An aspartate that follows a methionine and a valine on a β-strand was a distinctive feature of the site, placing a negative charge right beside a hydrophobic patch. It belonged to the target, a YtkA-like domain-containing protein from Jeotgalicoccus, and the binder was an antibody Fv. All structures and binding effects described here were computed, and none was measured.

Target sequence: MKRFLTLFMTTIIAVTLAACGNSDADNQDHSMHENTDEVHPLEVELTVPSEITAGEAVEFKAHVFMDGEPLEADSMMFEVKKGDESIAMVDGEYQDNGDYTIDYTFEEAGTYEVIAHTDAMHQHTMPIEEVTVK

Starting design: VH: EVQLQQSGPELVKPGASVKISCKASGYDFDYKSINWVKQSHGKNLEWIGLINPKNGYIRYNQKFKGKATLTVDKSSRTAYMELLSLTSEDSAVYYCARNYDLTSSASVWGAGTTVTVSS VL: DIQMTQTTSSLSASLGDRVTISCRASQDIYDRVHWYQQKPDGTVNLLIFYTSFLSSGVPSRFSGSGSGTDYSLTISNLEQEDIATYFCQQRKSRVRTFGGGTKLEIK

Co-folded model of the target and the binder:
Amino acid sequence: MKRFLTLFMTTIIAVTLAACGNSDADNQDHSMHENTDEVHPLEVELTVPSEITAGEAVEFKAHVFMDGEPLEADSMMFEVKKGDESIAMVDGEYQDNGDYTIDYTFEEAGTYEVIAHTDAMHQHTMPIEEVTVK
Amino acid sequence: EVQLQQSGPELVKPGASVKISCKASGYDFDYKSINWVKQSHGKNLEWIGLINPKNGYIRYNQKFKGKATLTVDKSSRTAYMELLSLTSEDSAVYYCARNYDLTSSASVWGAGTTVTVSS
Amino acid sequence: DIQMTQTTSSLSASLGDRVTISCRASQDIYDRVHWYQQKPDGTVNLLIFYTSFLSSGVPSRFSGSGSGTDYSLTISNLEQEDIATYFCQQRKSRVRTFGGGTKLEIK
């Protein structure tokens, strides 16, 4: 009688944080020394409505923050994919307090991925939400 | 359909200021930022900045900070750019442009406003 | 600022030709490139957004490609109406920057 051991491989992706100072005159305040003992990942929370009907405009929202503090990104782009195909790429509109939004209308029912491509503080982060449209 | 209607050409003296307008129609003005672009000598395009009409948020190209001031009037659905302390280097065509949106027509640019600074 | 370079400032081609206009970024821009057409009368149209997506109403003879730092606009089967100056723009950074433009003329 053999016990079947299911090994879950937990892949810890080490995010290499770029602590690049293309620095100006204020570099000496040592915000940069934080990069060795206070390296903070760029975090983005992507929110999509729980109920989506084809033909109805819905809001995508990405909340951008680092170490609990919201910030304005360098760029924010929402991508909508169906399978492997990118069907939309739309600039996020900055609303304040780290919030980026767009209004989007899915034309057809189906399963999609929504990706918030975010660049800030020399990092690139892209949270993904799978959505079902009826 | 979506349109951005810009004010007419301006002939101004050095040291003066000018305010040009960009009136939006055919979409909800609050939903998309208005960008401003300078074109010098029919060639180089430079992004000046944007303004979000919903909340008044402004992002400037640092090169134009202090030169350009962006505002909106939501009741008239009009964006404005004021250029200060004009020199001959400010002589250009200035465009307003809306951020694009896949769920509507392609991005929209105004026809441009020619500013000529001459003594 | 991210610099966008269009090394060809002008080119001439014949009707029906296929032309490729190049644009290089000073750093990786993650496909965040738009292409604009400026007609001789000054009218500016968005042709291609985010490297390869065709803007609504733009003829399918226009296409875009590239990755990393190197991007291009291709026009197949040139028509008279394609006489224009073509600009790339990066949208990776907070400060959007344009290439210097490529003026296309028909022989």

Binder residues carry the prefix HC (heavy chain) or LC (light chain), and unprefixed residues are the target's. Numbering is sequential along each chain. The aspartate, D91, began in a salt bridge with LC R91, with the acidic E72, D74, E93 and D119 also at the site. The starting design was the first running best.

The first mutant, LC K92→Y/LC R94→I, replaced a lysine salt-bridged to D119 and an arginine that lay against E72 and D74. Predicted binding after these swaps was on par with that of the running best, which was retained. LC Y92 packed on D119 and LC I94 on D74, suggesting that packing could stand in for charge here.

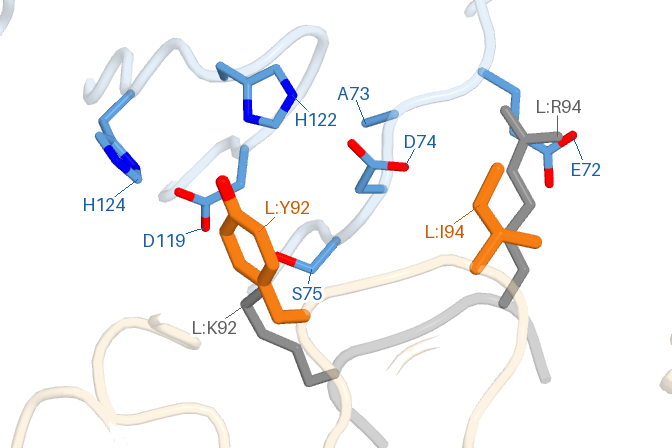
LC K92→Y/LC R94→I near E72, D74 and D119, with old side chains gray, new ones orange and target residues blue. Here and below, any dashes link polar atoms that lie close in one sampled model; only those that persist from model to model count as bonds in the text.

HC N55→Q/LC F49→K altered an asparagine hydrogen-bonded to the Q95 backbone and a framework phenylalanine that grazed M89. What this mutant did to modelled binding was reduce it sharply. It could not be placed reliably on the target. Glutamine may have been too long for the backbone bond, or lysine unsuited to a methionine neighbour.

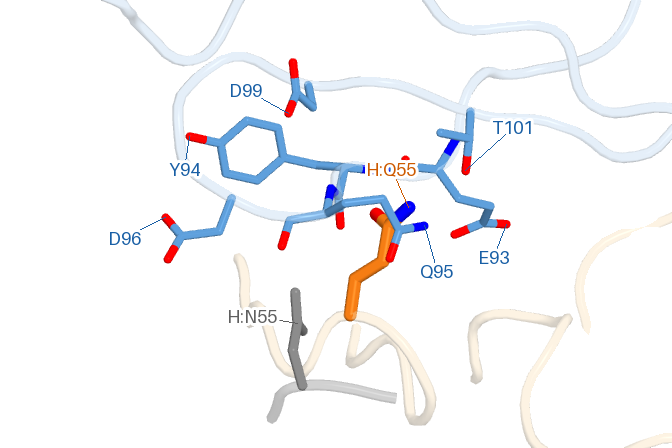
HC N55→Q near Y94 and Q95, laid onto the earlier design's pose.

In HC K32→N/LC R91→N, the lysine had only brushed E93, while the arginine had paired with D91. Scoring suggested much poorer binding to the target. No trustworthy pose emerged, plausibly because positive charge had been withdrawn from an acidic strand.

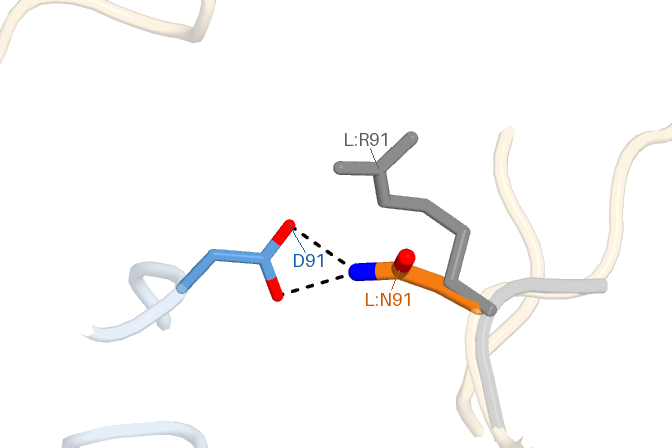
LC R91→N beside D91.

HC N52→K/LC Y50→V/LC K92→G changed an asparagine bonded to the Y94 backbone, a tyrosine that covered M77, M89 and V90 and bonded to D91, and the lysine at D119. The computed effect on binding was a large reduction. The binder's position became uncertain, and lost packing at either light-chain site could have contributed.

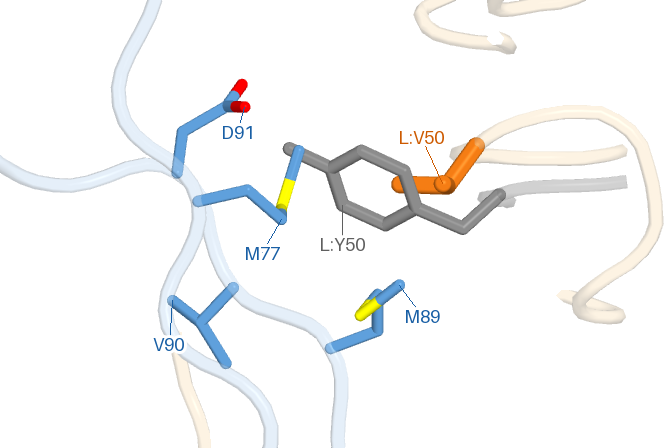
LC Y50→V among M77, M89, V90 and D91.

HC Y100→H/LC Y50→K replaced the same light-chain tyrosine and another that skimmed M89, V90 and D91. As a result, predicted affinity decreased steeply. Again no dependable pose was found. Both mutants lacking LC Y50 had fared alike, hinting that the methionine patch needed a ring, although neither isolated that swap.

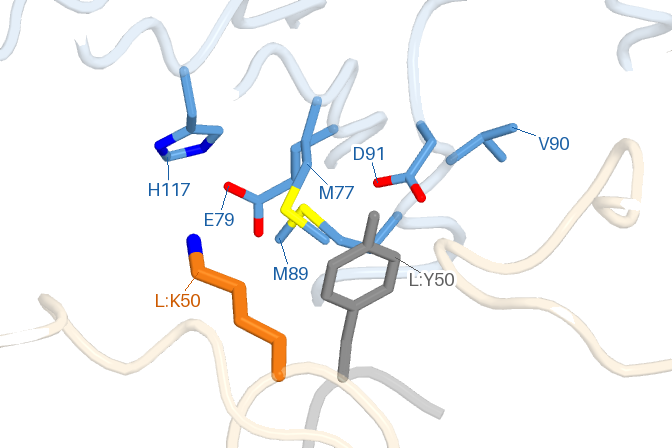
LC Y50→K near M77, M89 and D91.

LC K92→F/LC R94→Y exchanged the lysine at D119 and the arginine at E72 and D74 for aromatics. Expected affinity showed an improvement, and this mutant became the running best. LC F92 packed on D119, while LC Y94 packed on D74 and kept the backbone-to-backbone bond with it. LC I94 had lacked that bond, which may partly explain the difference.

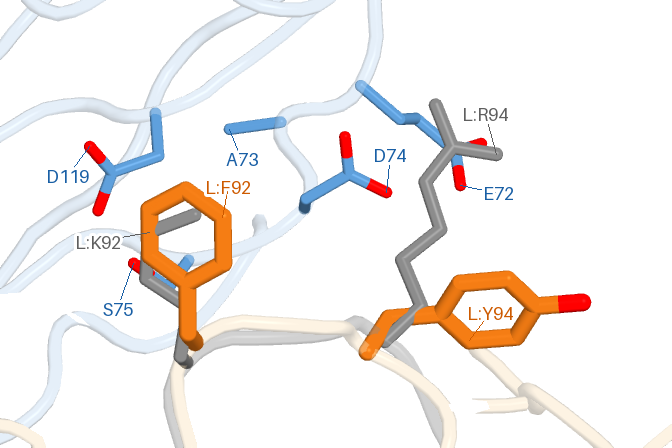
LC K92→F/LC R94→Y near D74, S75 and D119.

HC K54→R/HC Y100→T/HC L102→A involved a lysine at the fringe of Q95, a tyrosine now without lasting contact, and a leucine resting on A88. Modelled binding afterwards was far better than that of the running best, and all three swaps were carried forward. HC T100 hydrogen-bonded to both the backbone and side chain of D91, HC A102 packed on V90 and Y104, and HC R54 stayed peripheral. HC S105 also reached the M89 backbone, though LC Y50 lost its bond to D91. Smaller side chains probably let CDR-H3 settle against the strand.

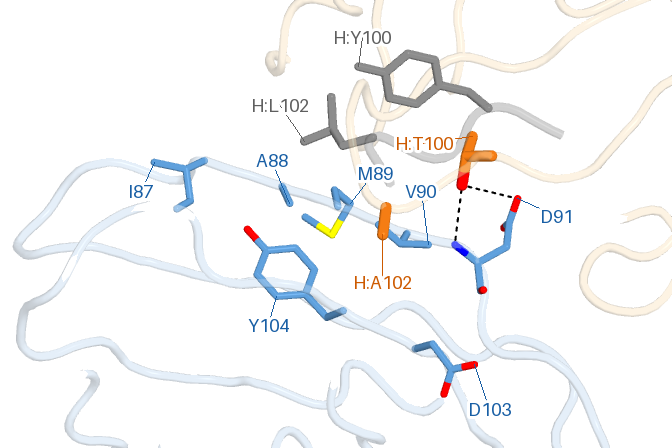
HC Y100→T/HC L102→A near A88, V90, D91 and Y104.

HC D101→I/LC R96→H removed an aspartate in slight contact with V90 and an arginine bonded to the D74 backbone. The mutant was predicted to weaken binding greatly. Neither new residue held on to the target, and the backbone bonds from HC S105 to M89 and LC Y94 to D74 disappeared, perhaps because the loops had shifted.

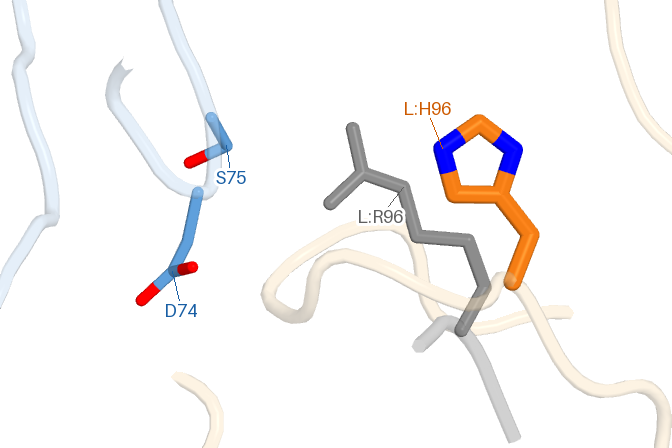
LC R96→H near D74 and S75.

In HC R59→V/LC Y30→N, the arginine had engaged the E72 carboxylate and A73 backbone, and the tyrosine had packed on H124. The calculations suggested far poorer binding. LC N30 bonded to D119, but HC V59 made no stable contact and neighbouring bonds to D74 were lost. The missing salt bridge was a likely contributor.

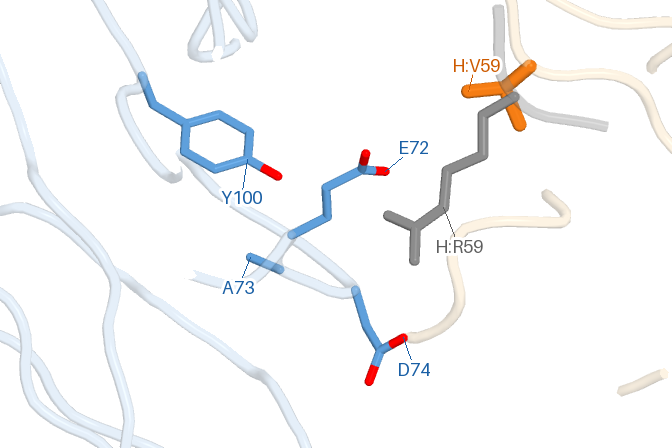
HC R59→V near E72, A73 and D74.

LC R32→K/LC R96→S changed an arginine paired with D119 and the one bonded to the D74 backbone. The predicted effect, judged against the running best, was neutral, and neither swap was kept. LC K32 preserved the salt bridge and bonded to S75 and the H117 backbone, while LC S96 lost touch with the target. The LC R96 bond thus seemed dispensable, which pointed to HC I101 or the histidine itself in the earlier decline.

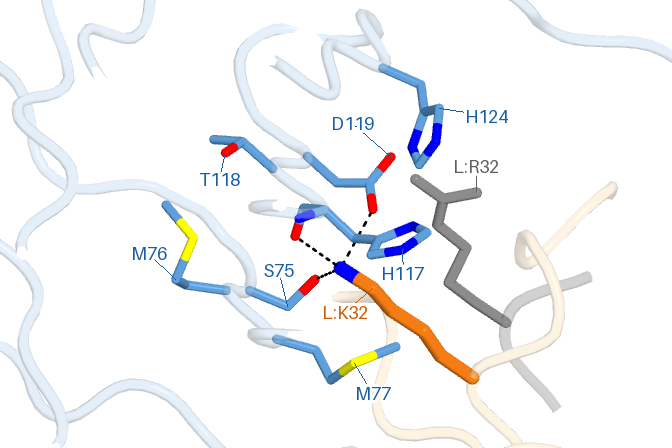
LC R32→K near S75, H117 and D119.

HC R59→W/LC Y94→P replaced the partner of E72 and the tyrosine lying on D74. Computed affinity consequently fell a long way. Both new residues packed on D74, but tryptophan offered E72 no charge, and proline has no amide hydrogen to donate to a backbone bond. Either loss could have mattered.

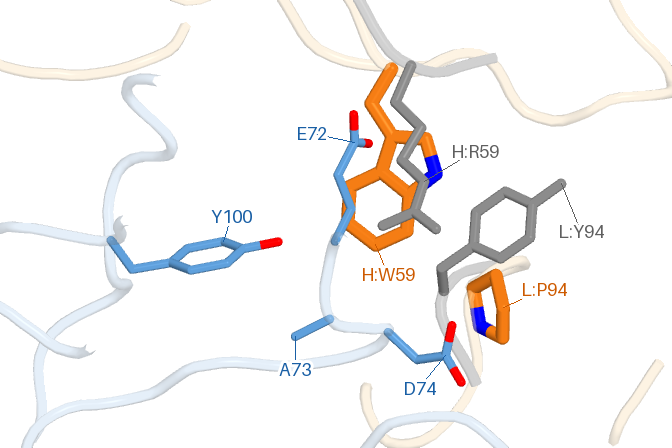
HC R59→W/LC Y94→P near E72 and D74.

HC Y31→K/HC N52→L/HC A102→F altered residues that had packed on D103, bonded to the Y94 backbone, and touched V90 and Y104, respectively. Predicted affinity showed no real departure from the running best, which stood. HC K31 formed a salt bridge with D103, HC L52 packed on E93, and HC F102 lay on A88 and M89. These gains may have offset the lost backbone bonds to Y94 and M89.

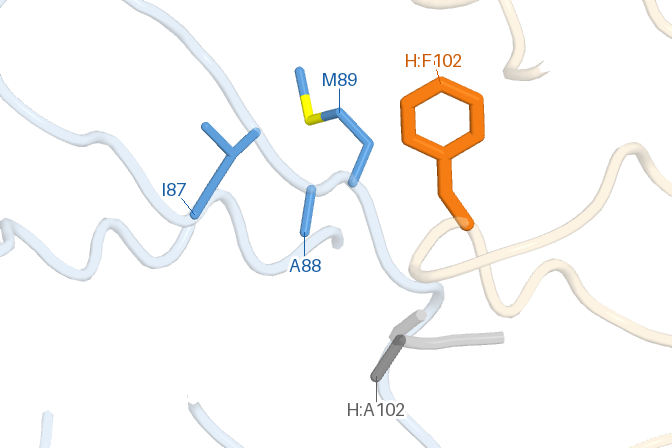
HC A102→F near A88 and M89, with the old binder laid onto the new pose.

In HC N99→H/LC F53→N, the asparagine had packed on D91 and bonded to E93, and the phenylalanine had covered S86 and M89. Modelled binding was far worse than that of the running best. No convincing pose remained. Histidine may have crowded the strand, or asparagine left M89 exposed.

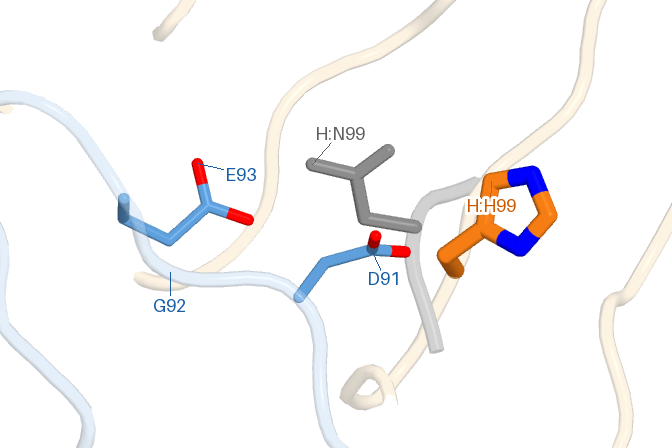
HC N99→H near D91 and E93, laid onto the earlier design's pose.

HC Y57→H/LC R32→Y/LC Y94→R changed a tyrosine against E72 and Y94, the arginine at D119, and the tyrosine on D74. This mutant was expected to reduce binding. HC H57 still bonded to E72, LC Y32 packed on S75, M77 and D119, and LC R94 formed salt bridges with E72 and D74. These additions apparently did not repay the lost D119 salt bridge and D74 backbone bond.

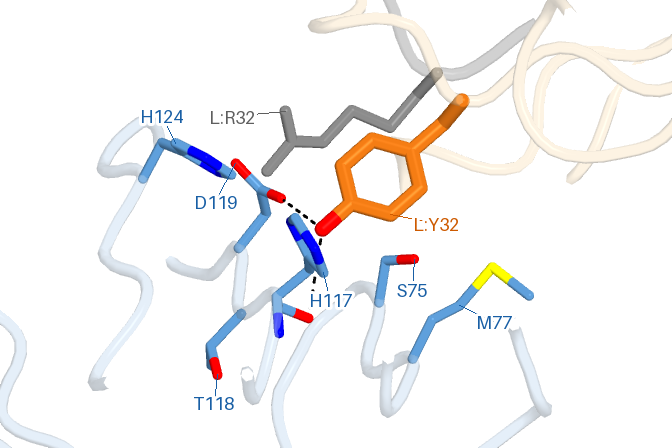
LC R32→Y near S75, M77, H117 and D119.

HC A102→G/LC Y94→R removed the methyl group on V90 and Y104 along with the ring on D74. Scoring suggested poorer binding. Glycine hardly met the strand, and LC R94 again paired with D74 without the backbone bond. Both returns to arginine had accompanied a predicted decline, so charge complementarity alone seemed insufficient there.

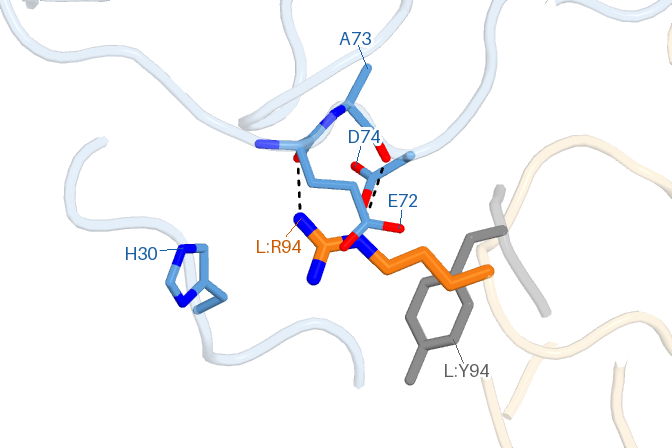
LC Y94→R near E72, A73 and D74.

HC Y31→K/HC S107→E replaced the tyrosine on D103 and a serine with no persistent contact. The computed effect on binding was an improvement, making this the running best. HC K31 formed a salt bridge with D103, and HC K32 gained one with E93 and a bond to the D91 backbone. HC E107 sat near the like-charged D91, so its contacts did not explain the gain. The lysine pairings were the likelier cause, although neither swap was tested alone.

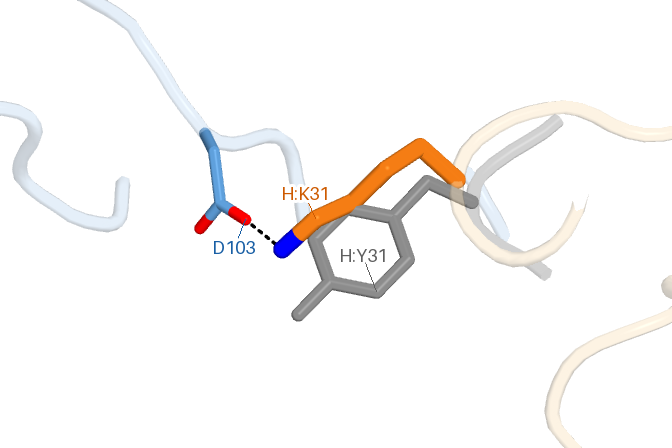
HC Y31→K beside D103.

This mutant was the best design overall, predicted with a confident interface to bind far better than the start. It carried HC Y31→K/HC K54→R/HC Y100→T/HC L102→A/HC S107→E and LC K92→F/LC R94→Y.

Final design: VH: EVQLQQSGPELVKPGASVKISCKASGYDFDKKSINWVKQSHGKNLEWIGLINPRNGYIRYNQKFKGKATLTVDKSSRTAYMELLSLTSEDSAVYYCARNTDATSSAEVWGAGTTVTVSS VL: DIQMTQTTSSLSASLGDRVTISCRASQDIYDRVHWYQQKPDGTVNLLIFYTSFLSSGVPSRFSGSGSGTDYSLTISNLEQEDIATYFCQQRFSYVRTFGGGTKLEIK

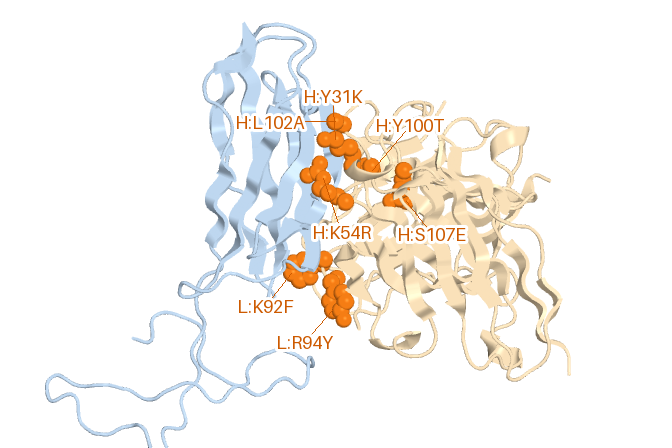
The final complex, with the target pale blue, the binder pale orange and side chains differing from the start as orange spheres.

Taken together, the predictions favored a binder that read the backbone of the M89–Q95 strand with short polar residues: HC S33, HC N52, HC N55, HC N99, HC T100 and HC S105. They favored positive charges at HC 31 for D103, HC 32 for E93, HC 59 for E72, LC 91 for D91 and LC 32 for D119, where lysine also seemed to serve. Aromatics were preferred at LC 49, LC 50 and LC 53 over the M77 and M89 patch, at LC 92 against D119, and at LC 94 against D74. Alanine suited HC 102, although phenylalanine was tolerated in one combination.

The changes to avoid, inferred from combined swaps, were removing the basic partners of E72 or D91, stripping rings from the methionine patch, enlarging HC N55 or HC N99, making HC 101 hydrophobic, and placing proline or arginine at LC 94. Acidic as the site was, the predictions did not reward a positive charge opposite every carboxylate.